The binder covers a mostly helical surface on a portion of cytochrome c oxidase subunit I from Betaproteobacteria. One stretch of this surface mixes leucine, tyrosine and alanine with glutamine and basic side chains, and a segment near the target's C-terminus lies alongside it. No experimental measurements are involved: all structures and binding effects here are computational predictions.

Target sequence: MDGSAFRLSQLRGRWVLLQIDSGACAEGCGKKLLYMRQVRLAQGKDAERIERMWLLADGAPPDAALLRDHEGLRVARAPGRAFVAEFPAARSPADHIYLLDPLGNLVLRFPSDPDAQRMVKDLARLLRASRVG

Starting binder, an 88-residue minibinder: NLSEYEKEFIKFVKKLYEKPSPSSVSSLELLELKLNVSLLDYAYENADEDEEVDEEERRFYERVRRAVREGGSEMIERVRGIARDYFN

Backbone model:
Amino acid sequence: MDGSAFRLSQLRGRWVLLQIDSGACAEGCGKKLLYMRQVRLAQGKDAERIERMWLLADGAPPDAALLRDHEGLRVARAPGRAFVAEFPAARSPADHIYLLDPLGNLVLRFPSDPDAQRMVKDLARLLRASRVG
Amino acid sequence: NLSEYEKEFIKFVKKLYEKPSPSSVSSLELLELKLNVSLLDYAYENADEDEEVDEEERRFYERVRRAVREGGSEMIERVRGIARDYFN
């Protein structure tokens, strides 16, 4: 929200659905935010174990109306290009949604055209197998 | 839980009904409608047997789901009509 730089300690023992994209938030960015919100809700009671994070890839400020549609979404600046480059990608990190575990490890990269039910299944399986977070 | 997800679905469809016209519904809102139907189908298929289901909310969902599955150029108008009937 305030655009402050991202630090891994901010994750504090929660699973994190994360996107890296421009604050201008074109159609692909908006689609990722929508999937992150709805896939989290689909976890039911386990939704509270999951944080959502948008790392801004540039200095463009997110639209306030967009942020009102994504209540609870954490927004922060990406620390720099080297940090972003560590996220594995087929073409660009901006094409993917990522999952971090409660220790901050990257455990999953979703495909650029994800199937929402498969995302829900994958996340549910991981939450069920782990009592952390 | 399923009840919370059903209530969020109904709230979303109400927003679509409240828009000025079917043509004012954006492509992202259309995607959200289709996504919500798909994920609520999944939720119903995987609900615990003892999970309570509100019958009126379930029927509303089923009508919207049918309109979305039928698709076509009049899908949004049909969904908005279903919402009109439910909320009035």

At the start, the binder's second helix makes most of the contacts. Its L28 rests on target G30, L31 on target K31, L34 and Y35, and L35 on target L34, Y35 and Q38. Binder E32 forms a salt bridge with target R37, and binder N36 hydrogen-bonds to target Q38. Farther along, binder S38, L39 and Y42 meet the segment from target A116 to K121, while Y5 of the first helix lies against target A42. Each candidate carries one or more replacements in the binder and is compared with the template, meaning the best design so far.

Variant S38D is predicted to be strongly affinity-enhancing. In the second helix, serine hydrogen-bonds to target Q117 through both a backbone and a side-chain interaction. Aspartate keeps the backbone bond and packs against Q117, without the other bond. New contacts appear some distance away: binder N1 forms a backbone-to-backbone hydrogen bond with target G44, and binder E4 and E8 settle against target L41. The gain may therefore reflect closer seating of the first helix, since the local change hardly explains it. The S38D candidate becomes the template.

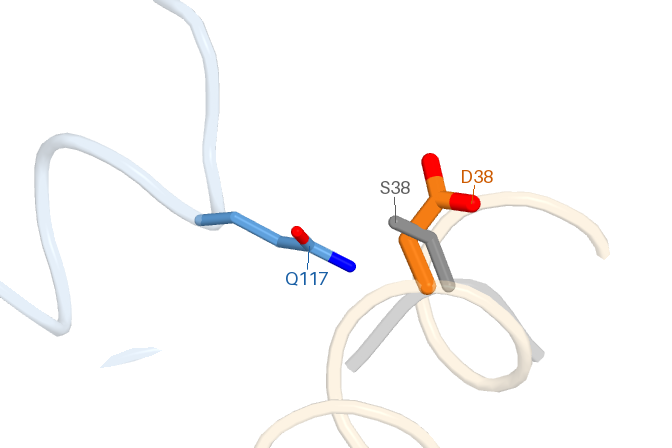
S38D beside target Q117, with the old side chain in gray, the new one in orange and target residues in blue. The close-ups each come from a single predicted structure, whose polar contacts are dashed; the text counts only contacts that most of the models share.

The predicted binding verdict for A43L with E51R is much improved. Alanine at position 43 of the second helix only grazes target A42, whereas leucine is long enough to pack against it. The loop residue E51 has a marginal contact with target G44 and K45, and arginine there makes no lasting contact. Elsewhere, binder D38 gains a hydrogen bond to target Q117 while coming close to the like charge of target D115. Binder N1 trades its backbone bond with target G44 for packing, and binder L39 leaves target V39 and A42. Better hydrophobic coverage of A42 is a plausible contributor, but neither replacement is tested alone. Both are carried into the new template.

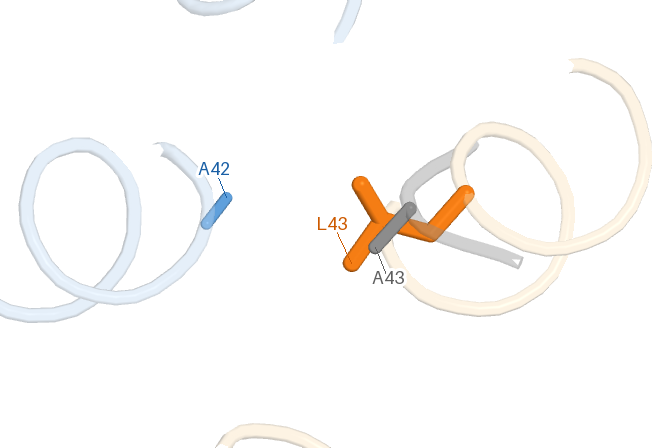
A43L shown with target A42.

In the D38S variant, modelled recognition of the target is intact. Restoring serine keeps both hydrogen bonds to target Q117, gives up the packing on it and removes the negative charge near target D115. These effects may roughly cancel. The large advantage aspartate had in the starting design does not recur in this background, which shows how a residue's value can depend on the rest of the binder. The template keeps D38.

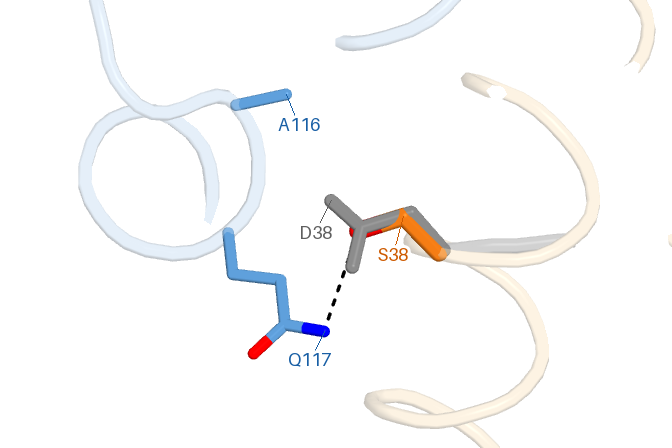
D38S shown with target A116 and Q117.

Variant E8Q with N36Y is expected to be affinity-preserving. In the first helix, glutamine lies against target L41 just as glutamate does, suggesting that this contact uses the body of the side chain more than its charge. In the second helix, tyrosine exchanges the hydrogen bond from N36 to target Q38 for packing on the same residue. That bond appears dispensable, at least in this combination. Neither replacement is adopted.

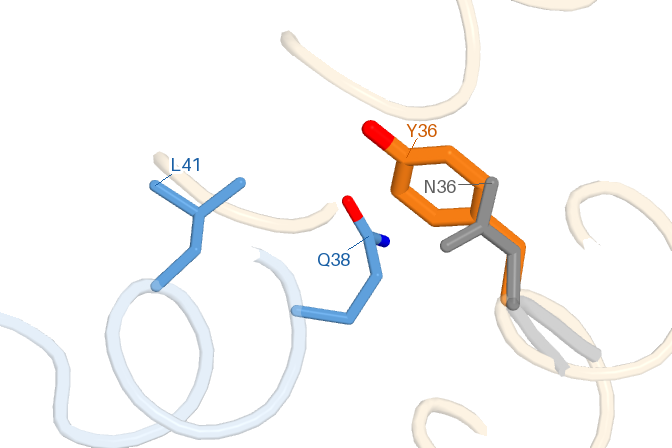
N36Y shown with target Q38 and L41.

For Y5I, the computed binding verdict is worsened. In the template, this first-helix tyrosine packs on target L41 and A42 and also hydrogen-bonds to target Q38. Isoleucine retains the packing but has no hydroxyl to make the bond. Binder N1 also loses its contact with target G44, and binder L39 its contact with target V120. Tyrosine probably suits the site because it offers a broad nonpolar surface with a polar tip. Y5 stays.

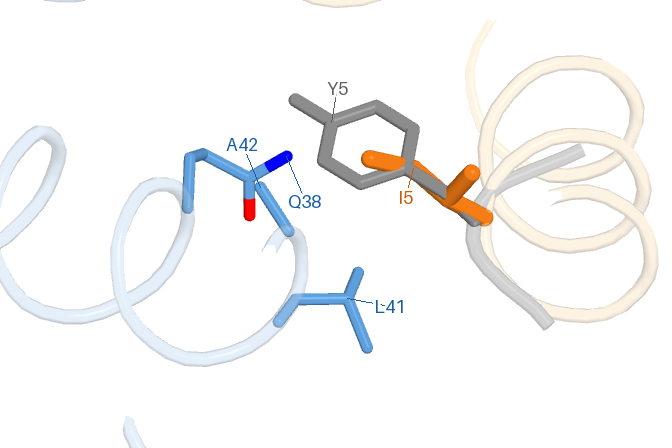
Y5I shown with target Q38, L41 and A42.

In the variant combining L35D and L39M, predicted recognition is far poorer. No reliable bound arrangement emerges, so the new contacts cannot be described. In the template, both leucines sit in the middle of the interface: L35 against target L34, Y35 and Q38, and L39 against target Q38, A116, Q117 and V120. Putting a carboxylate on a largely nonpolar patch is likely to be costly because it must shed water, while methionine is a milder change. The pair does not separate their effects, and the template keeps both leucines.

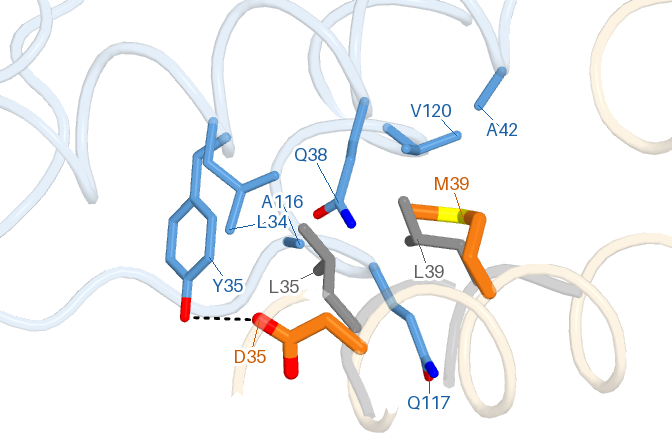
L35D and L39M shown with target L34, Y35, Q38, A42, A116, Q117 and V120.

Variant D38A comes out as strongly affinity-lowering in the prediction. Alanine keeps only the backbone hydrogen bond to target Q117, losing the side-chain bond and the packing. Removing the charge near target D115 does not make up for this. Since serine is tolerated in the same template, the position seems to need a polar side chain able to engage Q117, with the negative charge optional. D38 is retained.

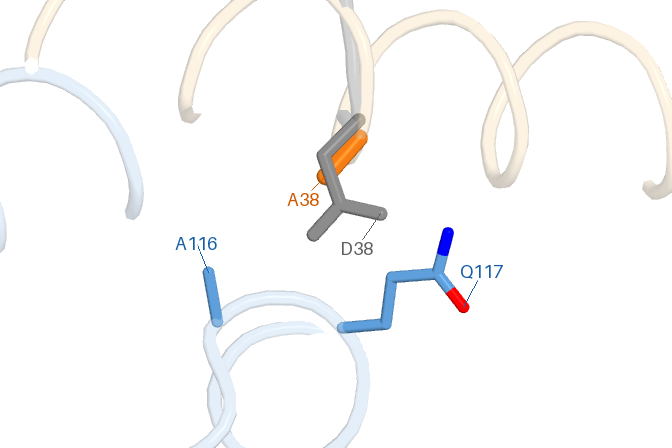
D38A shown with target A116 and Q117.

The modelled verdict on E32F is that binding worsens. Glutamate in the second helix lies on target L34 and forms a salt bridge with target R37. Phenylalanine packs on L34 and Q38 but cannot pair with the arginine. The surroundings adjust, with binder E8 taking up a salt bridge to R37 and a hydrogen bond to Q38, and binder L28 reaching target L34. Meanwhile, binder N1, L31 and L39 lose their contacts with target G44, L34 and V120, respectively. Added packing and a substitute salt bridge apparently do not match the original arrangement, and E32 stays.

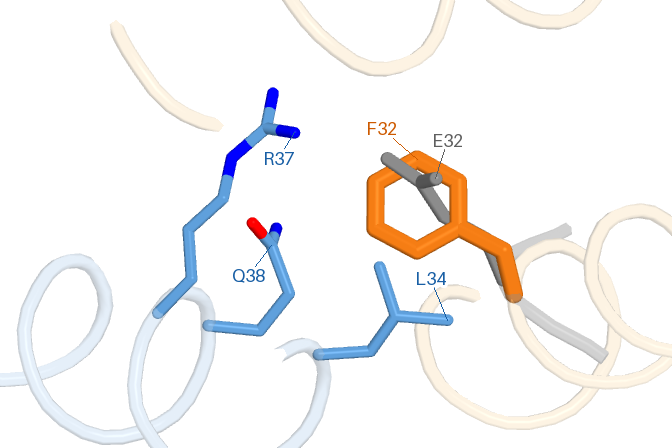
E32F shown with target L34, R37 and Q38.

In the E4V variant, recognition is predicted to remain intact. Glutamate near the start of the first helix rests on target L41, while the shorter valine scarcely reaches it. The contact between binder L39 and target V120 also disappears. Neither loss seems to matter much here, and a more hydrophobic residue brings no evident benefit when it falls short of its partner. The template is unchanged.

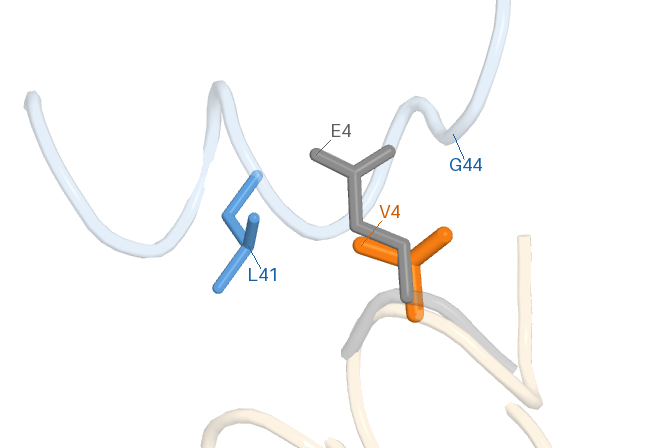
E4V shown with target L41 and G44.

Variant L35A is computed to be sharply affinity-lowering. Trimming leucine to a methyl group removes most of the side chain that covers target L34, Y35 and Q38, and the complex can no longer be modelled with confidence. Alanine is well suited to helices and adds no charge, so lost nonpolar bulk is the likeliest cause. This single replacement marks binder L35 as a probable anchor, and the template keeps it.

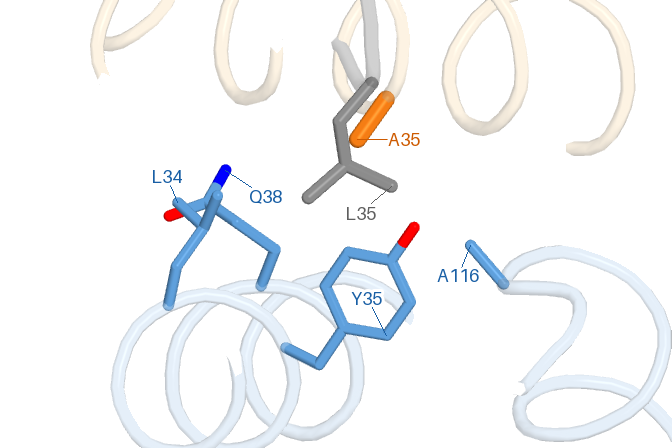
L35A shown with target L34, Y35, Q38 and A116.

For E32K together with D38Y, the predicted binding verdict is much worse. The model gives no dependable placement for this candidate. Lysine puts a positive charge where glutamate pairs with target R37, and tyrosine puts a large ring where a short polar residue meets target Q117. Repulsion at one site and crowding at the other are both plausible, but their shares are unknown. Neither replacement goes forward.

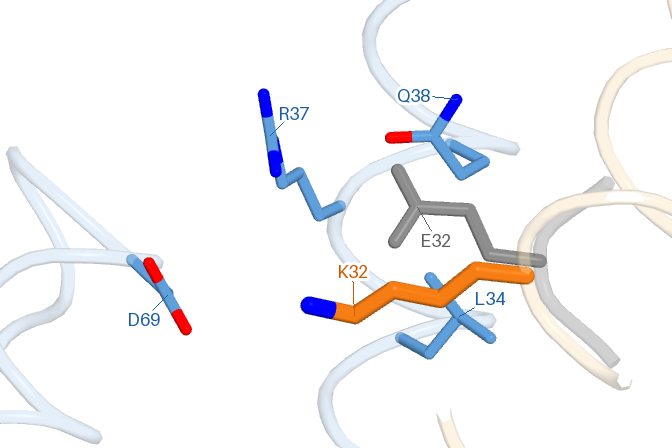
E32K shown with target L34, R37, Q38 and D69.

In the variant carrying E32I and N36L, expected recognition is much poorer. Again, no trustworthy pose is found. These second-helix replacements remove the groups that form the salt bridge to target R37 and a hydrogen bond to target Q38, leaving only hydrocarbon in their place. The result agrees with E32F in pointing to the value of glutamate, although leucine at position 36 may also contribute. The template retains E32 and N36.

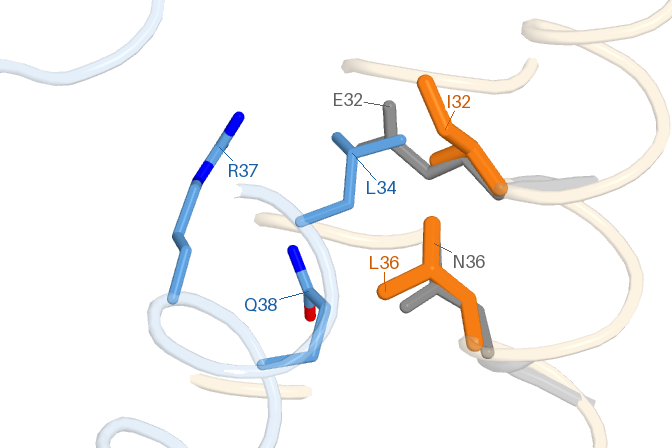
E32I and N36L shown with target L34, R37 and Q38.

Variant L35N is annotated as affinity-lowering by the prediction. Asparagine still packs on target Y35 and Q38, reaches A116 and adds a hydrogen bond to Q38, but it no longer covers target L34. Binder L28 and L31 pick up target K31 and Y35, respectively, and binder E32 gains a backbone hydrogen bond to Q38. Against this, binder Y5 and D38 lose hydrogen bonds to target Q38 and Q117, and binder N1 leaves target G44. Asparagine is less damaging than alanine, perhaps because it fills more of the space, yet its polar amide appears a poor substitute for leucine's nonpolar end. L35 stays.

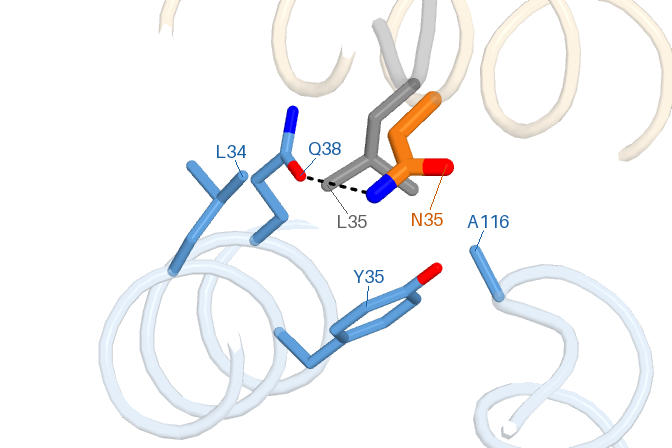
L35N shown with target L34, Y35, Q38 and A116.

The computed binding verdict for D41E with L43I is greatly worsened. At position 41 of the second helix, both aspartate and glutamate just brush target Q117. At position 43, both leucine and isoleucine pack on target A42. The contacts do not explain the drop. Isoleucine branches closer to the backbone and may sit less comfortably in the helix, but this is conjecture, and neither replacement is isolated. Both are set aside.

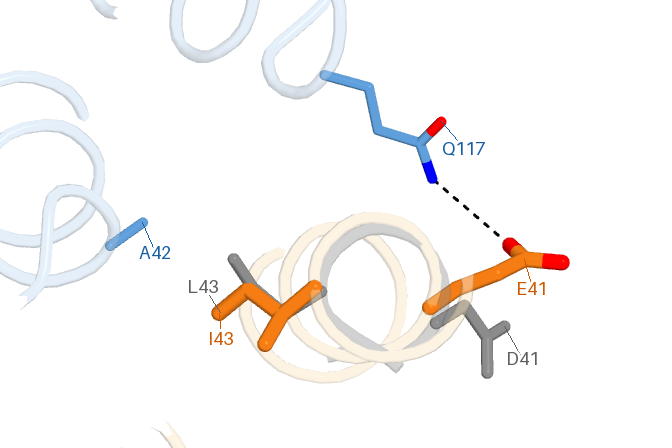
L43I and D41E shown with target A42 and Q117.

In the S24K variant, computed recognition of the target is intact. Position 24 lies in a binder loop, where neither serine nor lysine makes a persistent contact with the target. The added length and positive charge probably just face solvent. The template keeps serine.

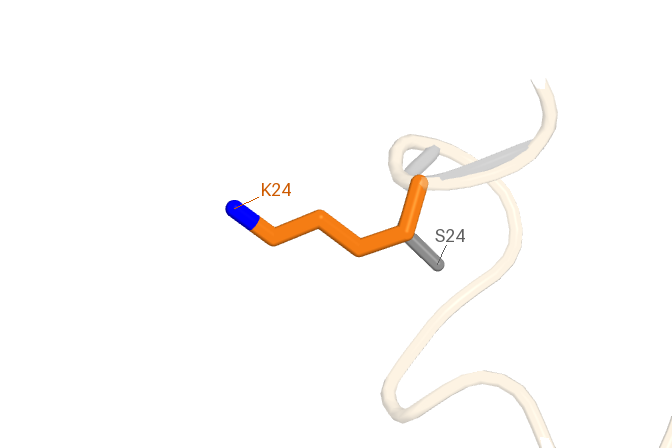
S24K, with no target residue near enough to be drawn.

Variant N1S with L35I is predicted to be affinity-preserving. At the binder's N-terminus, serine only skims target G44 and K45, whereas asparagine packs on G44. Isoleucine at position 35 covers the same target residues as leucine: L34, Y35 and Q38. Together with the alanine and asparagine results, this suggests that the site asks for a nonpolar side chain of about leucine's size. Binder L28 gains target K31, while binder D38 loses its side-chain bond and packing with target Q117. That loss is tolerated here, so those contacts alone may not account for the D38A result. The template is unchanged.

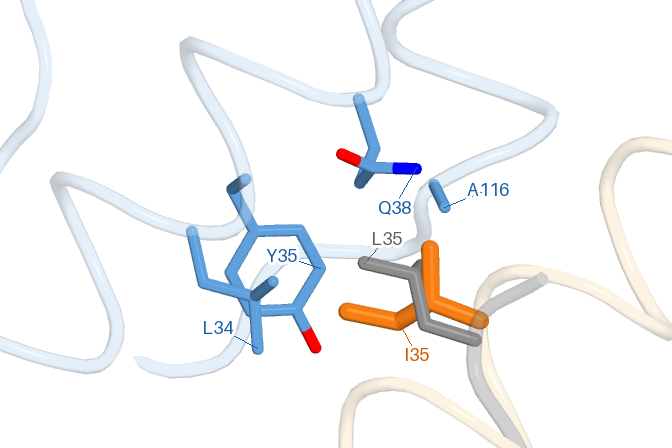
L35I shown with target L34, Y35, Q38 and A116.

For R78E, the predicted binding verdict is steady. This position is in the binder's fourth helix, and neither residue holds a contact with the target. Charge reversal away from the interface appears to have little effect, so R78 remains.

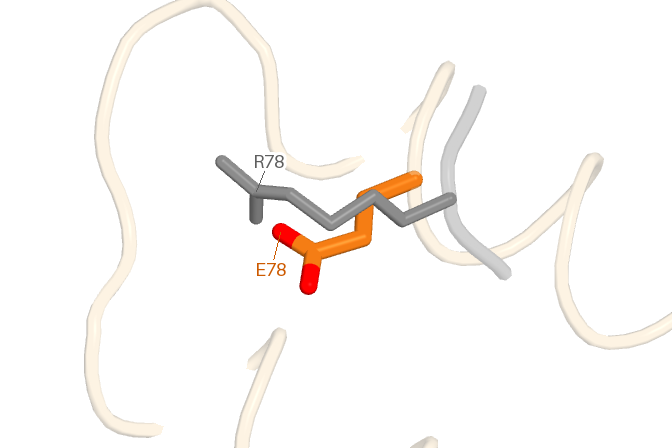
R78E, with no target residue close enough to appear.

The best design overall carries S38D, A43L and E51R. Its predicted binding is far better than that of the starting design, and its interface is modelled with confidence.

Final binder: NLSEYEKEFIKFVKKLYEKPSPSSVSSLELLELKLNVDLLDYLYENADEDREVDEEERRFYERVRRAVREGGSEMIERVRGIARDYFN

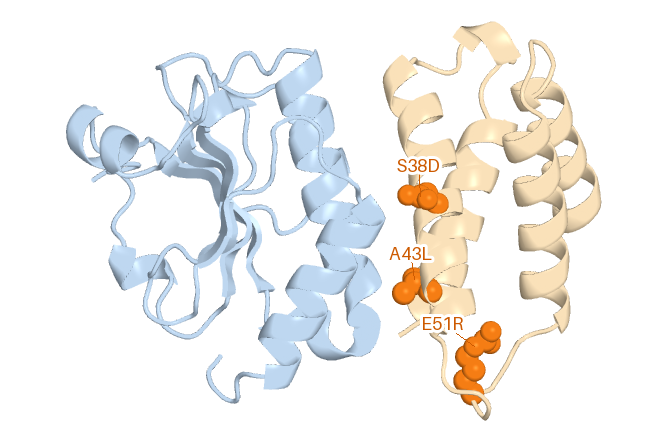
The whole final complex, with the target in pale blue, the binder in pale orange and side chains that differ from the start as orange spheres.

For this target, the predictions favor a helix with a nonpolar center and well-placed polar partners beside it. Binder position 35 needs leucine, or a similar residue such as isoleucine, over target L34, Y35 and Q38. Glutamate is preferred at position 32 opposite target R37, a small polar residue such as aspartate or serine at position 38 beside target Q117, and tyrosine at position 5 to cover target L41 and A42 while bonding to Q38. Leucine at position 43, against target A42, belongs to the favored combination, although its separate effect is unknown. Binder L28, L31, L39 and Y42 complete the packing, but none is tested alone.

The predictions disfavor shrinking position 35 or making it polar, putting alanine at position 38, and exchanging E32 or Y5 for purely nonpolar side chains. Even the conservative pair D41E and L43I is poorly tolerated. Binder positions 1, 4, 8, 24, 36 and 78 each accept at least one replacement with little change in predicted binding, and appear to offer the most freedom.